# Reading a minibinder's interface with a META domain protein

The starting design is a helical, 94-residue minibinder that rests its first and third helices against a META domain-containing protein from Nocardioides.

Target sequence: MVRRRGTAAVVAVMLGATLAGCGQDAETDPENLTGSWVLVEFQDGNASDPLIETTVTLKDGRVAGNGGVNELTGGFKAEEGGKVTFDKVSTSRKAGPLDAADQEDRFLASLGKVAAFEVDEGDDGDRTELELKNSVGVTLLSFVEAP

Starting design: GEEEPEEAFERILERQRPVLRRRVIRRLRIRVRRYVRRYFGEDEEGLDEDEEEELERRFEEEFSEEEIERVIERVKEFMRFRFRKLLRRLRRAA

In silico complex, binder last:
């Protein structure tokens, strides 16, 4: 049994304040980047391999995670309007299987091209999704929020 | 019953967990086998006894029960993402 009282209250407030444009602020709010994220797709809907750990945790302008073989550290800067850049992302130097190394290399190359983001918090029960995009709005990487 | 598609999908995922686990383990063993082949050279003849022993050692070293459980949960999240994407397509087409 799902109660939608919160949804009704939000709609009523939005109708009282304005009917235009309010929904897009949540998708591009920099605070919504905070979290742990599991890569699920590259560009063009090309699936990542879930047997390979490619994950990032984003918090307070810092990146930590795993690219597939190596631990990642670095920074990011996020601004209003869904703007984001990643910088100084570095890795440990472990050797690993070729498929994991290939996924890691693809991930890092894509991350270097990122200029924008959108976060979709989804409906009740759905996991939050993150898209990282290039400067012309093409999705390069898609993630789901980690458990 | 009249459950939501998302709930039905979750029930199916839990029912099929033993099958999913076996498939995950099999695919992880294939990855380890490819790595072992490279360690012993690029021999196309398959693994001898020493190489099979190394395969088992590396698999056990790399994949504890906890690590296998983490992989299973990641695969489930991946499947959930794909399922939600399919549902969105079907709902837009209707």
């Amino acid at each position: 049994m799902v109660r939608r009282r919160g949804t009704a209250a939000v709609v009523a407030v939005m109708l009282g304040a304005t009917l235009a444009g309010c929904g897009q602020d949540a998708e591009t709010d920099p605070e919504n980047l905070t979290g742990s994220w599991v890569l699920v797709e590259f560009q063009d809907g090309n699936a990542s391999d879930p047997l390979i750990e490619t994950t990032v945790t984003l918090k307070d302008g810092r990146v930590a995670g795993n690219g597939g073989v190596n631990e990642l550290t670095g920074g990011f800067k996020a601004e209003e309007g869904g703007k984001v850049t990643f910088d100084k992302v570095s890795t440990s130097r472990k050797a690993g299987p070729l498929d994991a190394a290939d996924q890691e290399d693809r991930f890092l190359a894509s991350l270097g091209k990122v200029a924008a983001f959108e976060v979709d918090e989804g409906d009740d029960g759905d996991r939050t999704e993150l898209e990282l995009k290039n400067s012309v709005g093409v999705t390069l990487l898609s993630f789901v929020e980690a458990p | 019953g009249e459950e939501e598609p998302e709930e039905a999908f979750e029930r199916i995922l839990e029912r099929q967990r033993p099958v999913l686990r076996r498939r995950v383990i099999r695919r992880l063993r294939i990855r380890v086998r490819r790595y072992v082949r490279r360690y012993f050279g690029e021999d196309e003849e398959g693994l001898d006894e020493d190489e099979e022993e190394e395969l088992e050692r590396r698999f056990e070293e790399e994949f504890s029960e906890e690590e296998i459980e983490r992989v299973i949960e990641r695969v489930k999240e991946f499947m959930r993402f794909r399922f939600r994407k399919l549902l969105r397509r079907l709902r837009r087409a209707a």

Helix 1 covers the target's loop residue L51 and its stretch from G96 to D99. Helix 3 runs from the target's P50 loop, across strand residues V40, E41 and V144, to the charged group of D126, R127 and E129. All structures and binding effects here are computed predictions, and experiments might show something different.

Each round alters the parent sequence, meaning the best design so far.

## Round 1

Problem: What follows from R to I at position 74, F to G at 81, R to E at 84 and R to A at 88? On the target, the old residues respectively contact V38, P50 and E53; V40, E41, E129 and V144; D126 and E129; and E129.

Solution: The set is predicted to be severely damaging, and no reliable pose emerges. Lost packing and charge pairing could both contribute.

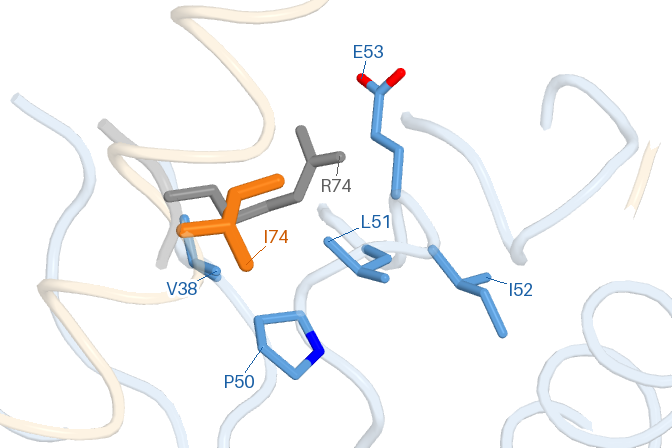
R to I at position 74, overlaid on the parent pose, with the old side chain gray, the new one orange, and target V38, P50 and E53 blue. Dashes in these pictures mark polar contacts in a single prediction; the text follows the consensus of the predictions, so the two can differ.

## Round 2

Problem: Binder V75, in helix 3, rests on target P50. How does V to I at position 75 fare?

Solution: It is predicted to be deleterious, leaving the binder's placement uncertain. Perhaps there is little room for an extra carbon beside the rigid proline.

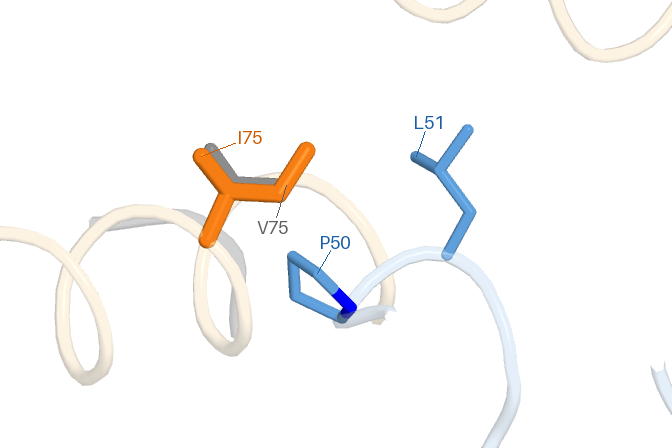
V to I at position 75, overlaid on the parent pose beside target P50 and L51.

## Round 3

Problem: Binder F81 lies across target V40, E41, E129 and V144. What does F to L at position 81 do?

Solution: Leucine is predicted to be highly damaging, with no dependable pose. A flat ring probably covers these strands better than a smaller, branched side chain.

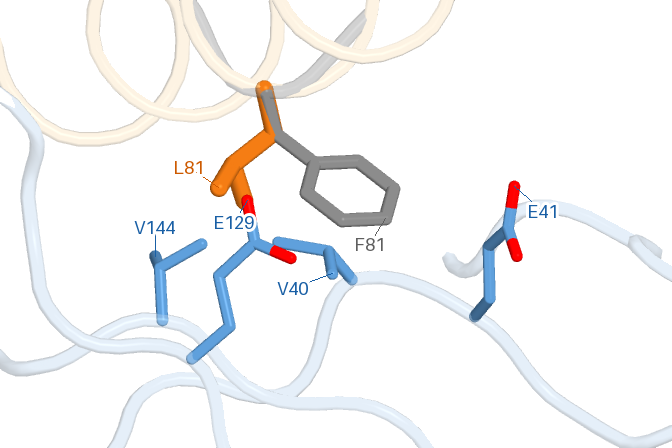
F to L at position 81, overlaid on the parent pose near target V40, E41, E129 and V144.

## Round 4

Problem: Binder R74 touches target V38 and E53 and hydrogen bonds to the P50 backbone. What about R to V at position 74?

Solution: The effect is predicted to be strongly deleterious, and the docking becomes uncertain. Valine likely lacks the reach, and its side chain cannot donate a hydrogen bond.

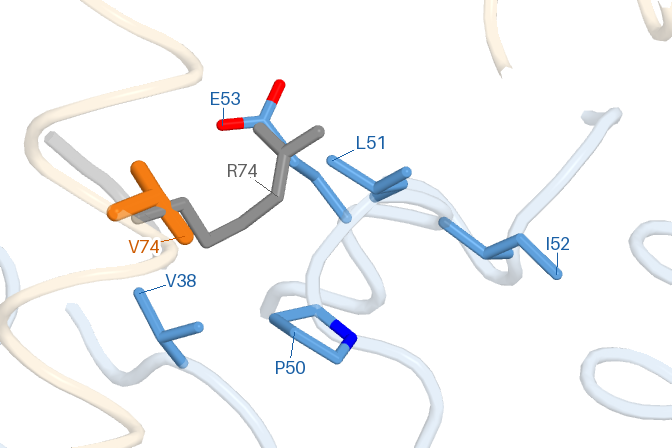
R to V at position 74, near target V38, P50 and E53.

## Round 5

Problem: In helix 1, R31 forms a salt bridge with target D99 and hydrogen bonds to the target's L51 backbone. What comes of R to E at position 31?

Solution: This reversal is predicted to be very damaging. No clear pose remains, plausibly because glutamate repels target D99 and cannot donate to a backbone carbonyl.

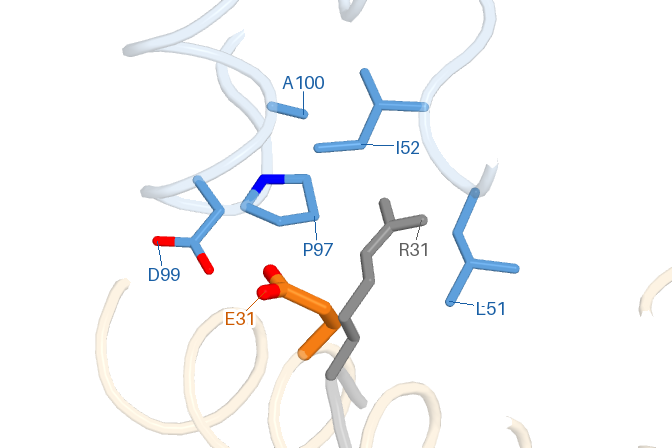
R to E at position 31, near target L51 and D99.

## Round 6

Problem: Binder E65, in helix 3, has no steady target contact. Does E to D at position 65 matter?

Solution: It is predicted to be neutral, so the parent sequence stays. Aspartate keeps the charge and also finds no lasting partner, which probably explains the result.

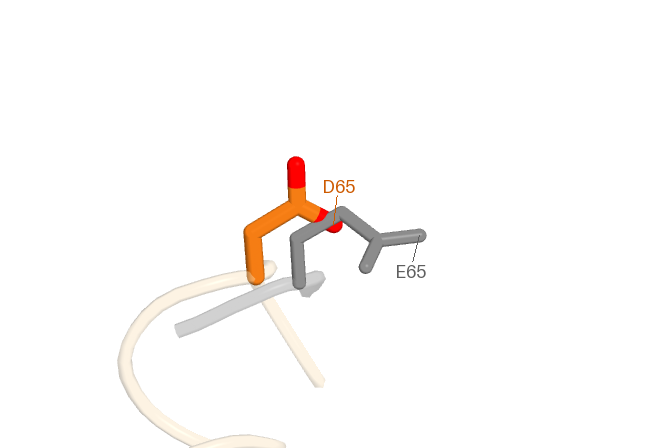
E to D at position 65, with no target residue nearby.

## Round 7

Problem: Binder R27 touches target L51, binder R38 touches target L98, and binder R84 meets target D126 and E129. What happens with R to L at position 27, R to M at 38 and R to Q at 84?

Solution: Together they are predicted to be strongly deleterious, and the binder cannot be placed reliably. Removing so much positive charge may weaken attraction to this acidic target, though no substitution is isolated.

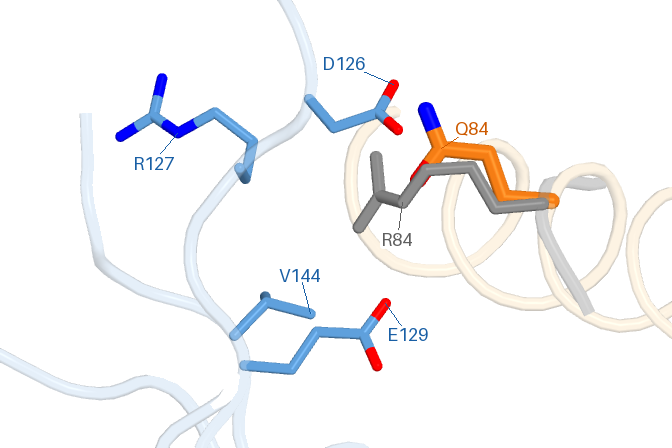
R to Q at position 84, overlaid on the parent pose near target D126, R127 and E129.

## Round 8

Problem: Binder F81 covers target V40, E41, E129 and V144. How does F to Y at position 81 compare?

Solution: Tyrosine is predicted to be beneficial and enters the parent sequence. It keeps the ring's contacts and hydrogen bonds to target E41, against which binder K85 now also packs. The hydroxyl seems to suit a hydrophobic patch with an acidic rim.

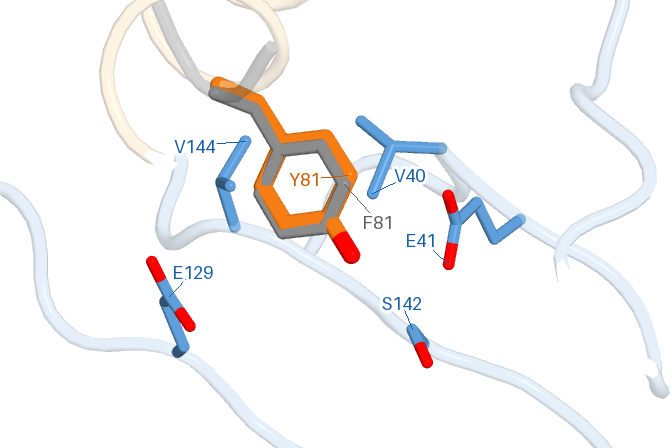
F to Y at position 81, among target V40, E41, E129 and V144.

## Round 9

Problem: Binder F78 sits against target V40, A47 and P50. What is the effect of F to I at position 78?

Solution: The substitution is predicted to be severely damaging, with no trustworthy pose. Isoleucine branches close to the backbone and may fit poorly where a ring lies between strand and loop.

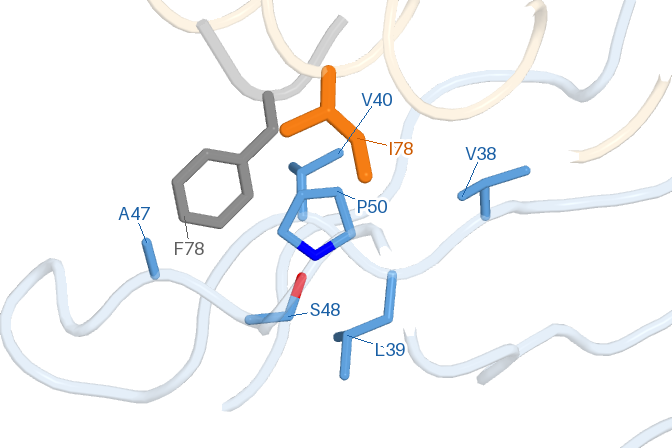
F to I at position 78, near target V40, A47, S48 and P50.

## Round 10

Problem: Binder R82 now only grazes target E41 and A47. What does R to F at position 82 bring?

Solution: Phenylalanine is predicted to be advantageous and is carried forward. It settles against target V40, E41 and A47. This added packing apparently outweighs the loss of binder R31's salt bridge to target D99.

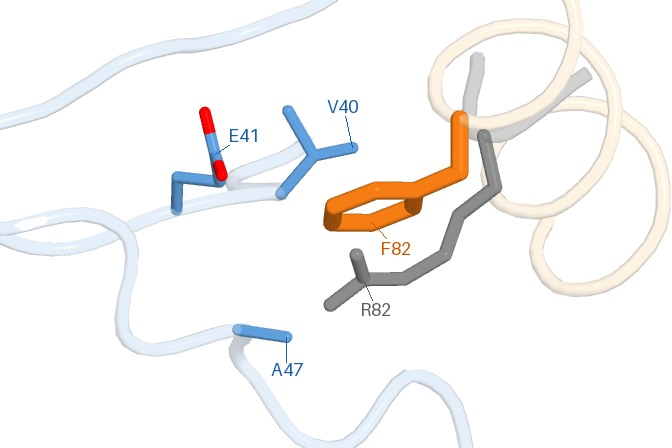
R to F at position 82, beside target V40, E41 and A47.

## Round 11

Problem: Binder E73 skims target P147, while binder F78 and F82 share target V40 and A47. What follows from E to P at position 73, F to Y at 78 and F to V at 82?

Solution: The combination is predicted to be highly deleterious, leaving the pose unresolved. Proline may distort helix 3, tyrosine may crowd its site, and valine may lose packing, but these effects cannot be separated.

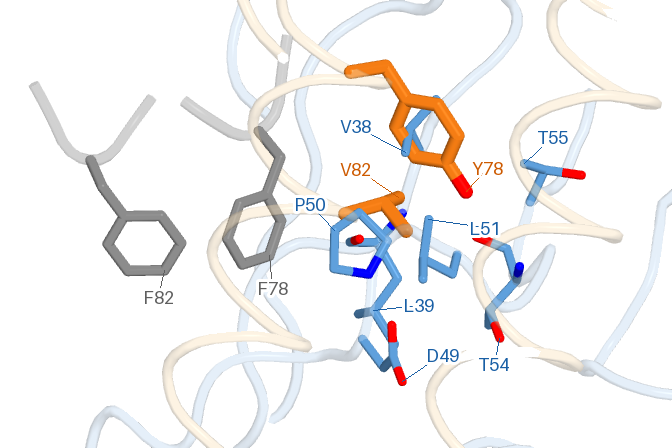
F to Y at position 78 and F to V at 82, overlaid on the parent pose with target V38, L39, D49 and P50.

## Round 12

Problem: Binder R38 touches target L98, binder E77 pairs with target R127 and touches P147, and binder F78 meets target V40, A47, S48 and P50. What about R to E at position 38, E to L at 77 and F to H at 78?

Solution: The trio is predicted to be beneficial and joins the parent sequence. Binder E38 and L77 keep their predecessors' packing partners, though the salt bridge at 77 goes. Binder H78 lies against target V40 and P50, hydrogen bonding to the target's V40 and S48 backbones and S48 side chain. Binder R31 regains its bridge to target D99. A polar ring may suit this site, although the credit belongs to the whole set.

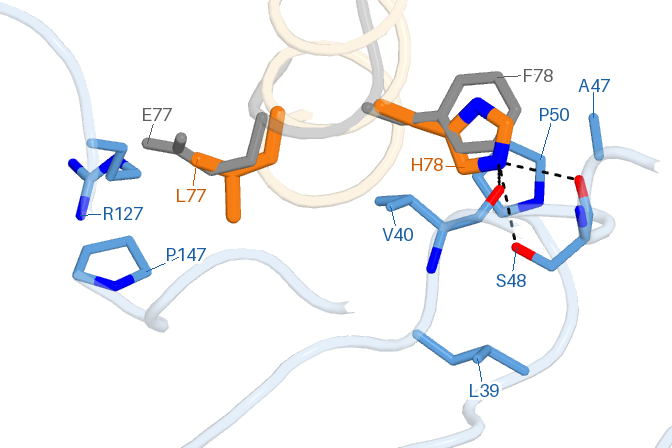
F to H at position 78 and E to L at 77, with target V40, S48, P50, R127 and P147.

## Round 13

Problem: Binder R84 currently leans on target D126 and forms a salt bridge with it. How does R to T at position 84 fare?

Solution: Threonine is predicted to be tolerated, but is not adopted. It hardly reaches target D126, while binder R88 gains a bridge to that residue, possibly compensating. Binder R80 also comes near the like-charged target R127.

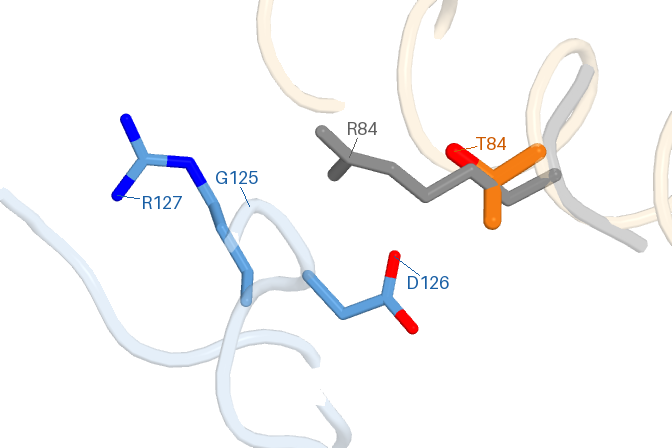
R to T at position 84, near target G125, D126 and R127.

## Round 14

Problem: Binder R27 touches target L51, whereas binder E3 (loop), Y39 (helix 1) and E51 (helix 2) lack steady target contacts. What results from E to A at position 3, R to E at 27, Y to L at 39 and E to Q at 51?

Solution: These substitutions are predicted to be advantageous together, and all are kept. Binder E27 still touches target L51, binder V24 loses that contact, and binder E38 gains a hydrogen bond to the target's L98 backbone. The contacts do not clearly explain the gain.

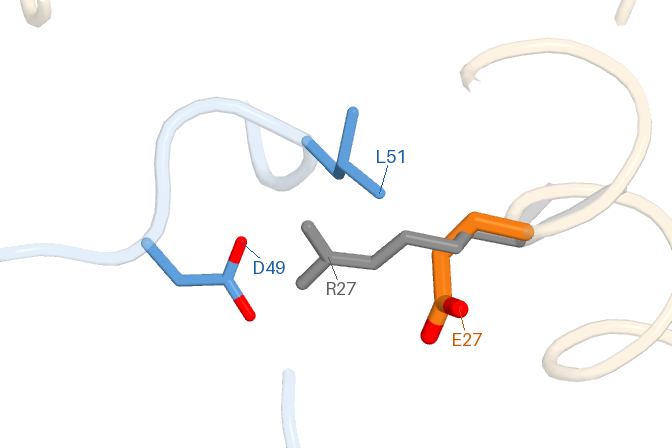
R to E at position 27, near target D49 and L51.

## Round 15

Problem: Binder E27 touches target L51, which binder L28 just brushes. Binder R34 pairs with target D99, and binder H78 hydrogen bonds to target S48 between V40 and P50. What comes of E to Q at position 27, L to K at 28, R to Y at 34 and H to Q at 78?

Solution: The set is predicted to be damaging. Both glutamines largely preserve the old contacts, but binder K28 and Y34 find no steady partner. Binder R31 loses a bridge to target D49, while binder R70 gains one to target E53. Weaker charge pairing along helix 1 is a possible cause.

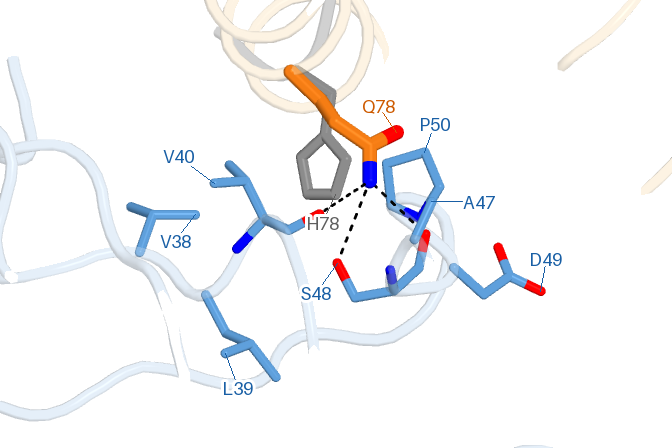
H to Q at position 78, near target V40, S48 and P50.

## Round 16

Problem: Binder E38 rests on target L98 and hydrogen bonds to its backbone. What does E to D at position 38 do?

Solution: The change is predicted to be neutral and is not retained. The shorter aspartate loses those contacts, while binder V24 returns to target L51. Either the lost contacts matter little or the regained packing offsets them.

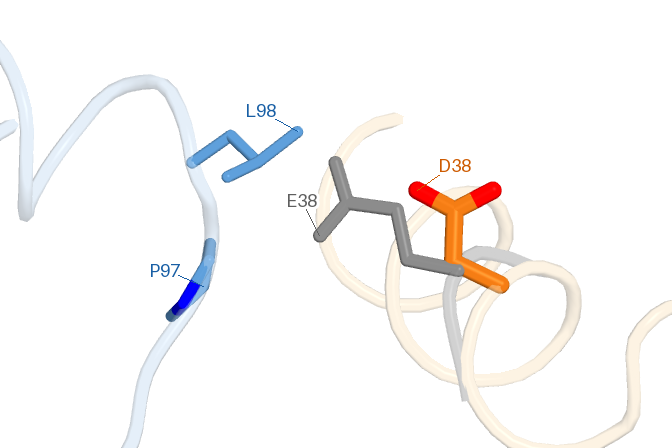
E to D at position 38, near target P97 and L98.

## Round 17

Problem: What happens with V to F at position 24, V to A at 75, L to V at 77 and Y to H at 81? On the target, the old residues respectively graze L51; touch P50; meet R127, V144 and P147; and cover V40, E41, E129 and V144.

Solution: This variant is predicted to be deleterious. Binder F24 packs against target L51 and binder V77 keeps its partners, but A75 scarcely reaches target P50 and H81 loses target E129. Among other shifts, binder R74 and E38 lose their hydrogen bonds to the target backbone. Smaller side chains may loosen helix 3's fit.

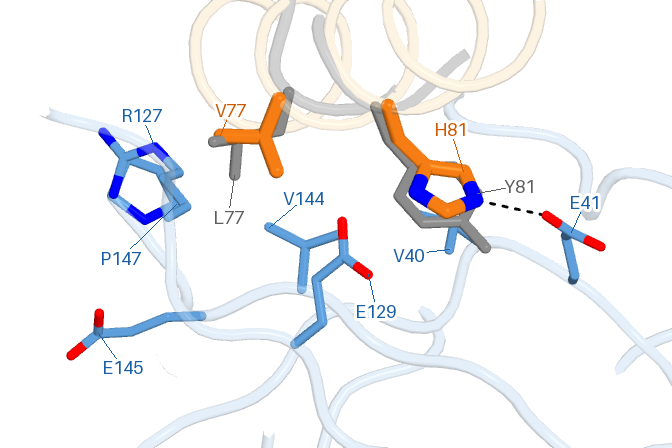
Y to H at position 81 and L to V at 77, with target V40, E41, R127, V144 and P147.

## Round 18

Problem: Binder E62, in helix 2, makes no lasting target contact. What is the effect of E to R at position 62?

Solution: The reversal is predicted to be tolerated, and the parent sequence is unchanged. Arginine also has no steady partner, probably because it lies too far from the interface.

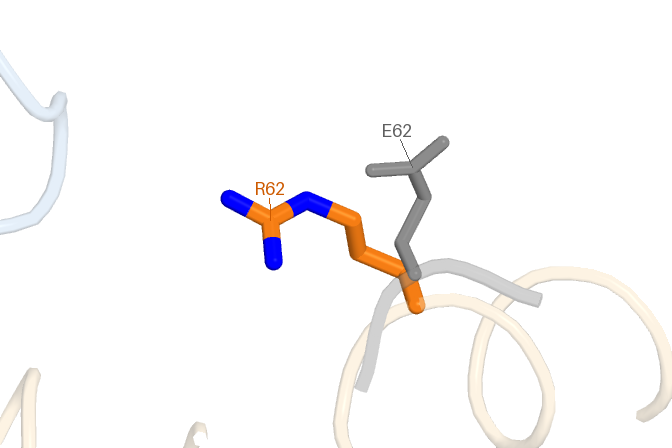
E to R at position 62, with no target residue nearby.

## What the predictions favor

The best design comes from round 14 and is predicted to be far better than the start. It carries A3, E27, E38, L39, Q51, L77, H78, Y81 and F82.

Final sequence: GEAEPEEAFERILERQRPVLRRRVIRELRIRVRRYVRELFGEDEEGLDEDQEEELERRFEEEFSEEEIERVIERVKLHMRYFFRKLLRRLRRAA

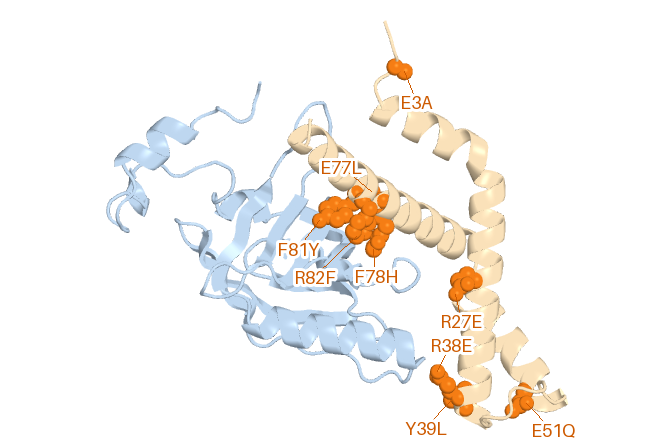
The final complex, with the target pale blue, the binder pale orange, and side chains that differ from the start as orange spheres.

The predictions favor a cluster of rings on helix 3 around target V40: tyrosine at 81 to hydrogen bond with target E41, phenylalanine at 82 for packing, and a ring at 78, where histidine can also bond to target S48. Beside them, they favor a long hydrogen bond donor, arginine, at 74 and a compact valine at 75 against the target's P50 loop.

Positive side chains meet the surrounding acids. Binder R31 pairs with target D49 and D99, supported by binder R34, while binder K85 pairs with target E41 and binder R84 and R88 with target E129. Positions 38, 62, 65 and 84 each tolerate the single substitution tried.

The predictions disfavor branched aliphatic residues in place of the rings at 78 and 81, a short hydrophobic residue at 74, extra bulk at 75, and a negative charge at 31.